# Mutational analysis of an antibody Fv against a DUF771 domain-containing protein

The target is a DUF771 domain-containing protein, possibly a single domain of it: MGRQIRTNGDKWEVFSTVSDEVVGTFDTQHDVAVWLANDGLYRAKLNAIETLMTFPARWTIDDKYQNGSGKKYYSWLDSLYARSENGENWYQLVDDKLEELMKKK

The starting Fv, numbered sequentially along each chain, is: VH: EVQLVESGGGLVQPGGSLRLSCAASGFTFSNYDMSWVRQAPGKGPEWVANIYAETGKKHYVDSVKGRFTISRDNAKNSLYLQMNSLRAEDTAVYYCARTDQFTKYFEYWGQGTLVTVSS VL: DIQMTQSPSSLSASVGDRVTVTCRASEFIIISLNWYQQKPGKAPKVLIYAASVLESGVPSRFSGSGSGTDFTLTISSLQPEDFATYYCQQGLVTPWTFGQGTKLEIK

All structures here are predicted, and every outcome is computed from them rather than measured.

Round 1. VL Val93Leu ranks worse than the starting design. In the parent, this CDR-L3 valine lies against Glu99, Met102 and Lys103 on a target helix. The leucine variant cannot be placed reliably, so its contacts are unknown. Leucine is just as apolar but is longer and branches farther from the backbone, which suggests that shape matters here. Valine stays.

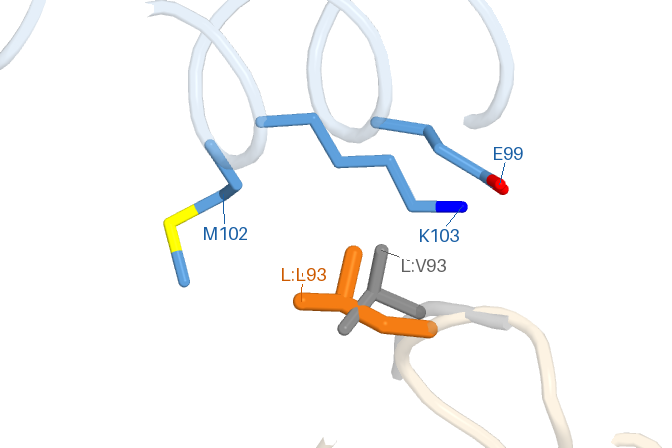
VL Val93Leu beside target Glu99, Met102 and Lys103, with the old side chain in gray, the new one in orange and target residues in blue. The close-ups each come from a single predicted structure, whose polar contacts are dashed; the text follows the consensus of the predictions, so the two can differ.

Round 2. VH Lys57Leu + VL Leu92Val is expected to hurt binding greatly and is discarded. In the parent, VH Lys57 of CDR-H2 forms a salt bridge with target Asp96, while VL Leu92 of CDR-L3 rests against target Lys45, Leu98 and Met102. The variant has no dependable binding mode. Leucine cannot form the salt bridge, and valine may be too short for the apolar patch, but the two effects cannot be separated.

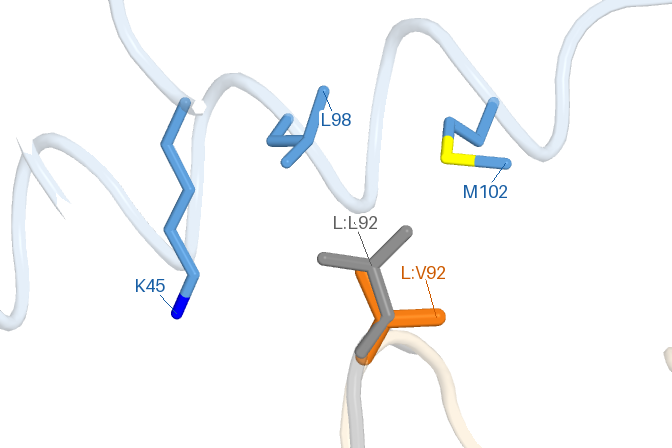
VL Leu92Val, laid onto the parent's pose, with target Lys45, Leu98 and Met102.

Round 3. VH Tyr52Trp + VL Val93Ile ranks better and becomes the parent. In CDR-H2, the tyrosine contacts target Gln92, and the broader tryptophan ring covers both Gln92 and Asp96. VL Ile93 keeps valine's packing against target Glu99 and Met102, though not against Lys103. The larger aromatic surface may help, as may an extra carbon that preserves valine's β-branch, but neither mutation can be credited alone.

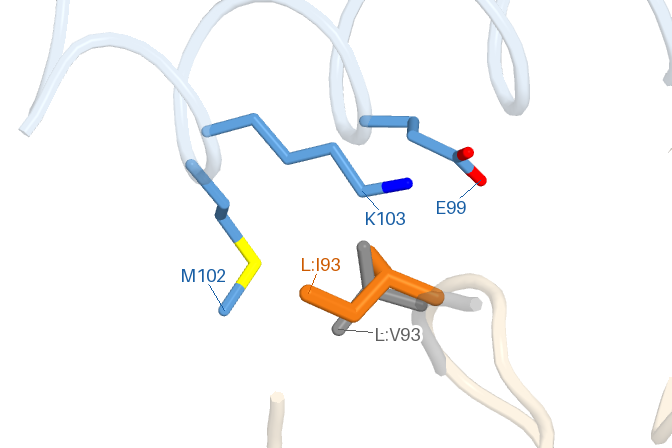
VL Val93Ile with target Glu99, Met102 and Lys103.

Round 4. VH Glu54Asp + VL Thr94Asn ranks far worse, and the parent stands. VH Glu54 in CDR-H2 hydrogen-bonds to target Asn89. VL Thr94 in CDR-L3 bonds to target Glu99 and Lys103 through both backbone and side chain, and also packs against Glu99. The variant's placement is uncertain. Both replacements remain polar, but hydrogen bonds depend on distance and angle, so either the shorter acid or the loss of threonine's hydroxyl could be responsible.

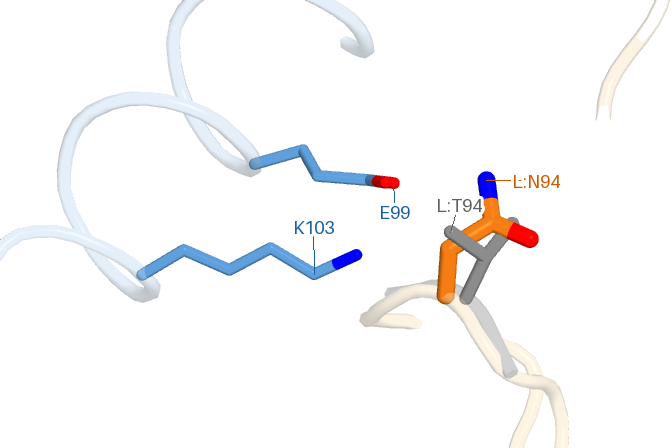
VL Thr94Asn, superposed on the parent's pose, with target Glu99 and Lys103.

Round 5. VL Ser32Asp is expected to hurt considerably and is not kept. The CDR-L1 serine only grazes target Leu41 and Lys45, yet with aspartate the prediction no longer settles on a complex. Pairing with the lysine might seem possible, but a carboxylate confined beside Leu41 would probably lose its water without adequate compensation. A residue with little contact can evidently still be constrained.

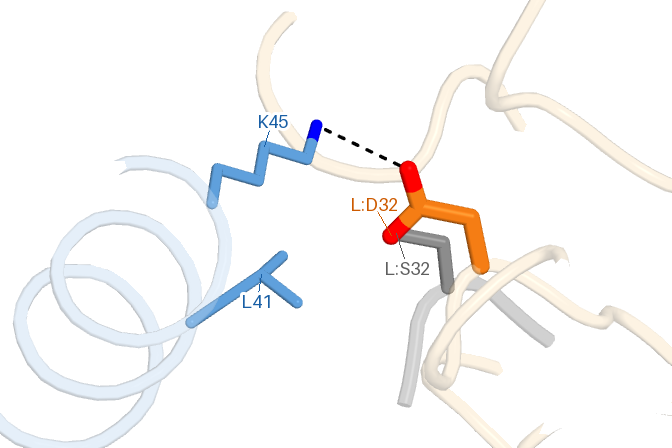
VL Ser32Asp with target Leu41 and Lys45.

Round 6. With VL Ile93His, the design ranks far worse, so isoleucine remains. The parent's side chain meets target Glu99 and Met102, whereas the variant yields no trustworthy arrangement. A flat, polar imidazole is probably a poor substitute for a compact aliphatic group against methionine and the carbon stem of glutamate.

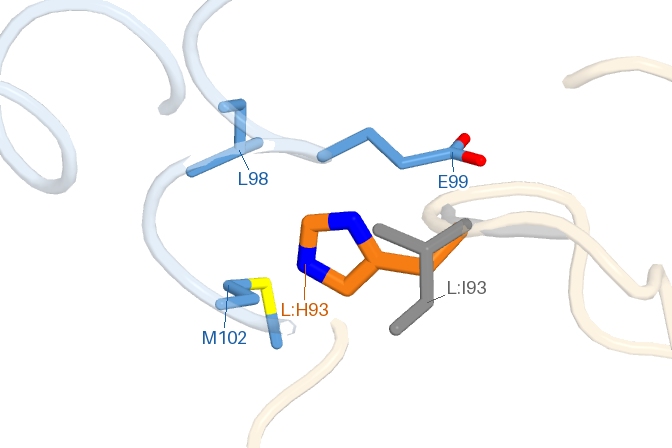
VL Ile93His, laid onto the parent's pose, with target Leu98, Glu99 and Met102.

Round 7. VH Thr103Val + VL Leu92Glu ranks far worse and is dropped. VH Thr103 in CDR-H3 lightly brushes target Asn38 and Leu41, and valine replaces its hydroxyl with a methyl group. VL Glu92 brings a charge to the site where leucine contacts target Lys45, Leu98 and Met102. No reliable pose emerges. Both variants lacking VL Leu92 have fared badly, consistent with a need for its apolar bulk, although each carries a second mutation.

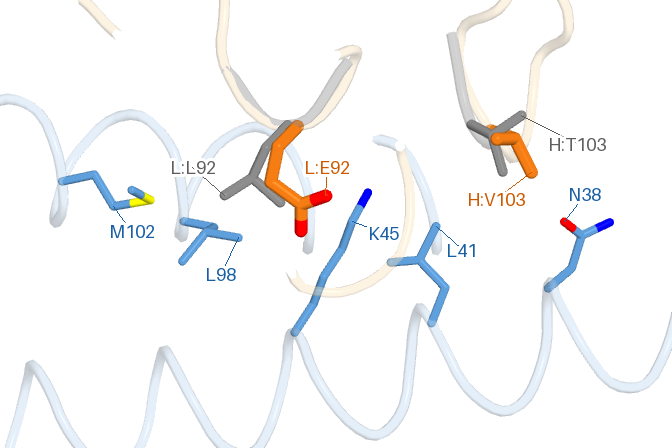
VL Leu92Glu + VH Thr103Val, superposed on the parent's pose, with target Asn38, Leu41, Lys45, Leu98 and Met102.

Round 8. VL Ile93Leu is expected to hurt, and the parent is retained. Leucine still touches target Glu99 and Met102, but the surrounding contacts change. VL Leu92 loses target Lys45 and Leu98, and VL Ile30 also loses Lys45, while VH Glu54 gains packing against target Asn89. Because the two side chains are isomers, the difference points to shape. Together with round 1, this suggests that a β-branched residue at VL position 93 helps keep its neighbors seated.

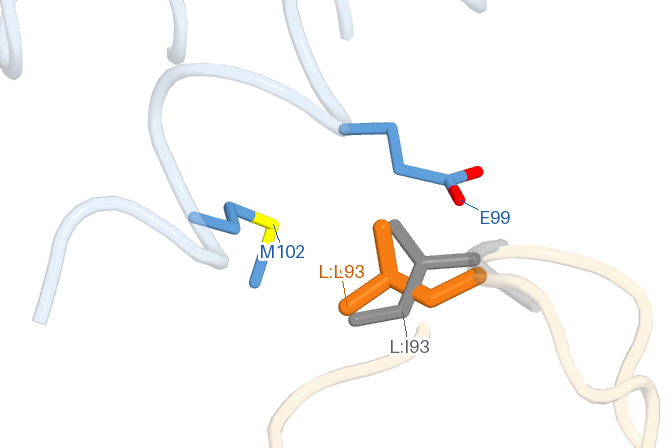
VL Ile93Leu with target Glu99 and Met102.

Round 9. VH Trp52Leu + VL Ile30Trp ranks far worse and is set aside. The first mutation removes the ring covering target Gln92 and Asp96. The second puts a large indole into CDR-L1, where isoleucine fits against target Leu41, Ala44 and Lys45. How the variant would sit on the target is unresolved. Lost surface in VH, crowding in VL, or both could account for the result.

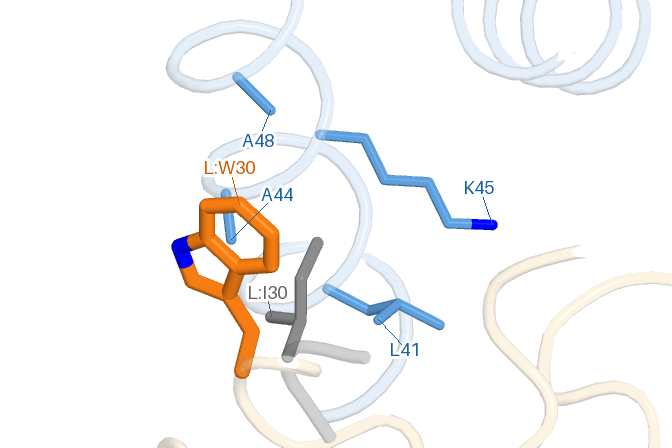
VL Ile30Trp with target Leu41, Ala44, Lys45 and Ala48.

Round 10. A large setback follows VL Val53Phe + VL Thr94Asp, which ranks far worse and is not carried forward. VL Val53 in CDR-L2 sits at the margin of contact with target His30, Val34 and Ala37, while VL Thr94 hydrogen-bonds to target Glu99 and Lys103. The variant cannot be positioned with confidence. Aspartate could be repelled by Glu99, and phenylalanine may be too bulky. As in round 4, the accompanying mutation prevents assigning the loss to VL position 94 alone.

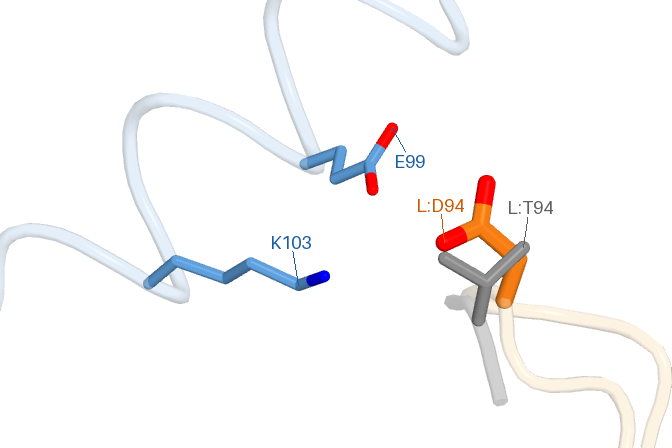
VL Thr94Asp with target Glu99 and Lys103.

Round 11. VH Phe102Tyr + VL Ser56Lys is expected to help, and the pair enters the parent. In CDR-H3, tyrosine preserves phenylalanine's packing against target Asn38, Tyr42 and Tyr91, and adds a hydrogen bond to Tyr42 that involves the backbone. In CDR-L2, serine scarcely reaches target His30, whereas the longer lysine lies against it. Each mutation adds an interaction while preserving what was there, so either or both may contribute.

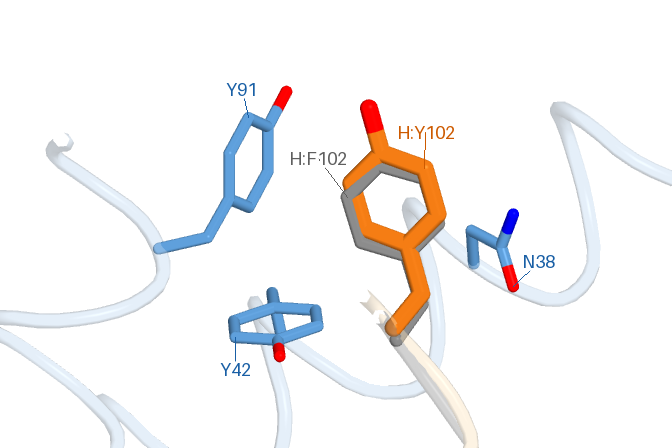
VH Phe102Tyr with target Asn38, Tyr42 and Tyr91.

Round 12. VH Gln101Glu ranks far worse, so glutamine stays. This CDR-H3 residue hydrogen-bonds to target Asn89 both before and after the mutation, and the contacts therefore do not explain the drop. One possibility is that a negative charge is unwelcome near a target surface bearing Asp95 and Asp96. Another is that the amide's ability to donate hydrogen bonds matters.

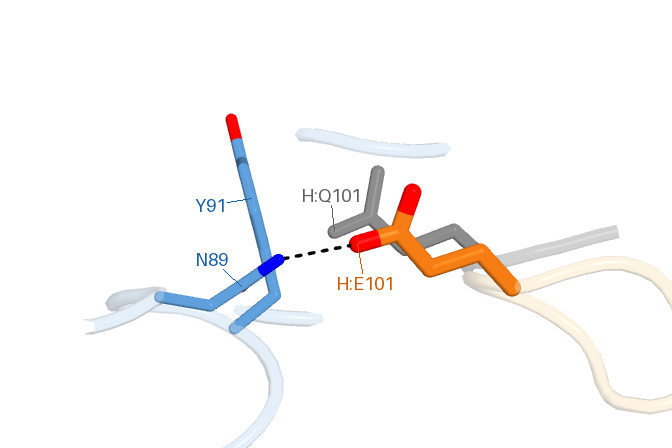
VH Gln101Glu with target Asn89 and Tyr91.

Round 13. VL Val53Ser is expected to hurt and is rejected. Valine makes glancing contact with target His30, Val34 and Ala37, of which serine retains only Ala37. The smaller, polar side chain probably leaves this largely apolar patch less well covered, suggesting that even loose hydrophobic contact is useful here.

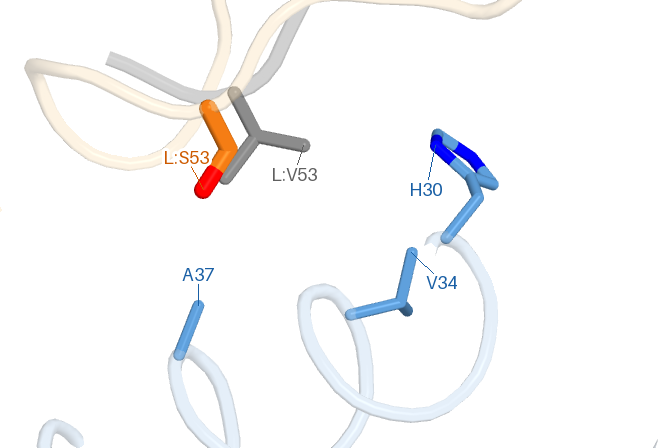
VL Val53Ser with target His30, Val34 and Ala37.

Round 14. VH Tyr102Leu + VL Val53Tyr ranks far worse, leaving the parent unchanged. VH Leu102 lacks the ring that packs among target Asn38, Tyr42 and Tyr91, and VL Tyr53 introduces a ring where valine skims target His30, Val34 and Ala37. The predicted complex is too uncertain to show new contacts. The result fits a preference for an aromatic at VH position 102 and a compact apolar residue at VL position 53, without isolating either.

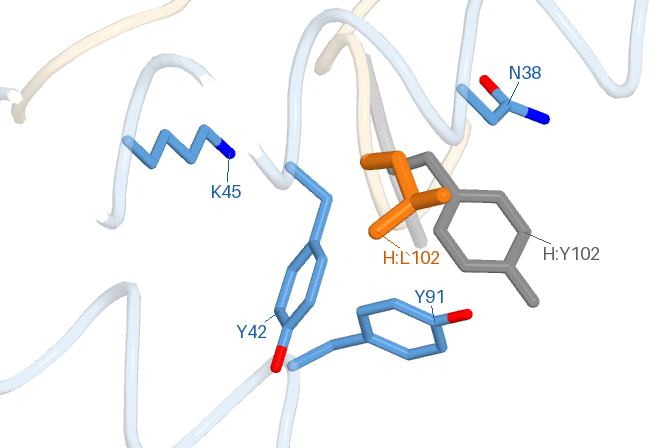
VH Tyr102Leu with target Asn38, Tyr42, Lys45 and Tyr91.

Round 15. VL Tyr49Leu ranks better and is adopted. This framework tyrosine packs against target Val34, whereas leucine makes no consistent contact with the target. The gains appear in neighboring CDR-L2, where VL Val53 now packs against target Ala33 and VL Leu54 forms a backbone hydrogen bond to target His30. Removing the bulky ring probably lets the loop settle closer to the helix, outweighing the lost contact.

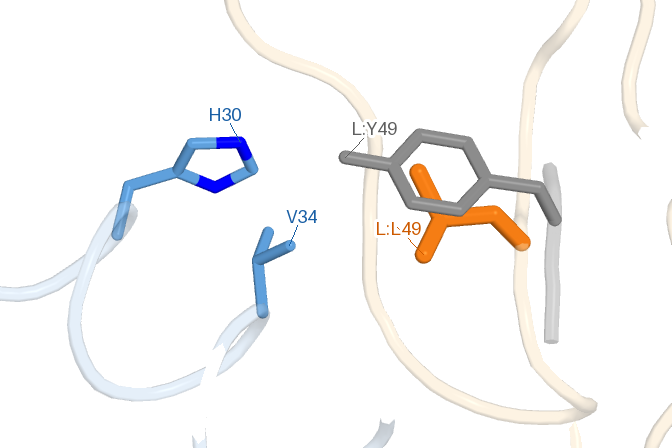
VL Tyr49Leu with target His30 and Val34.

The best design carries VH Tyr52Trp + VH Phe102Tyr + VL Tyr49Leu + VL Ser56Lys + VL Val93Ile. It ranks far better than the starting Fv, and its predicted interface is moderately confident. Its sequence is: VH: EVQLVESGGGLVQPGGSLRLSCAASGFTFSNYDMSWVRQAPGKGPEWVANIWAETGKKHYVDSVKGRFTISRDNAKNSLYLQMNSLRAEDTAVYYCARTDQYTKYFEYWGQGTLVTVSS VL: DIQMTQSPSSLSASVGDRVTVTCRASEFIIISLNWYQQKPGKAPKVLILAASVLEKGVPSRFSGSGSGTDFTLTISSLQPEDFATYYCQQGLITPWTFGQGTKLEIK

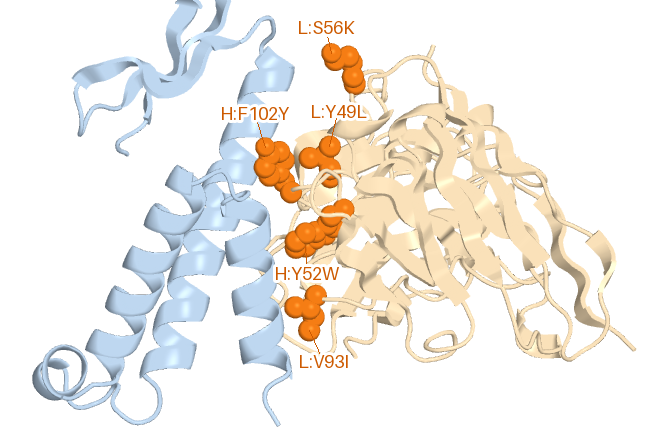
The final complex, with the target in pale blue, the binder in pale orange and side chains that differ from the start as orange spheres.

Against this mostly helical site, the predictions favor closely fitted aliphatic residues in VL. Ile30 and Ile31 cover target Leu41, Leu92 reaches target Lys45, Leu98 and Met102, and a β-branched residue at position 93 meets target Glu99 and Met102. Beside target His30, Ala33 and Val34, they favor leucine over tyrosine at VL position 49 and valine at 53, with lysine at 56 able to reach the histidine. In VH, the better designs place tryptophan at position 52 over target Gln92 and Asp96, and tyrosine at 102 among target Asn38, Tyr42 and Tyr91, although both arrive in paired mutations.

The modelled polar anchors are VH Lys57 and Lys104, which form salt bridges with target Asp96 and Asp95 respectively, VH Gln101, which bonds to target Asn89 and Tyr42, and VL Thr94, which bonds to target Glu99 and Lys103. The predictions argue most directly against acids at VL position 32 and VH position 101, leucine or histidine at VL position 93, and serine at VL position 53. On the weaker evidence of paired mutations, they also disfavor large rings at VL positions 30 and 53, loss of the rings at VH positions 52 and 102, and replacement of VL Leu92, VL Thr94 or VH Lys57.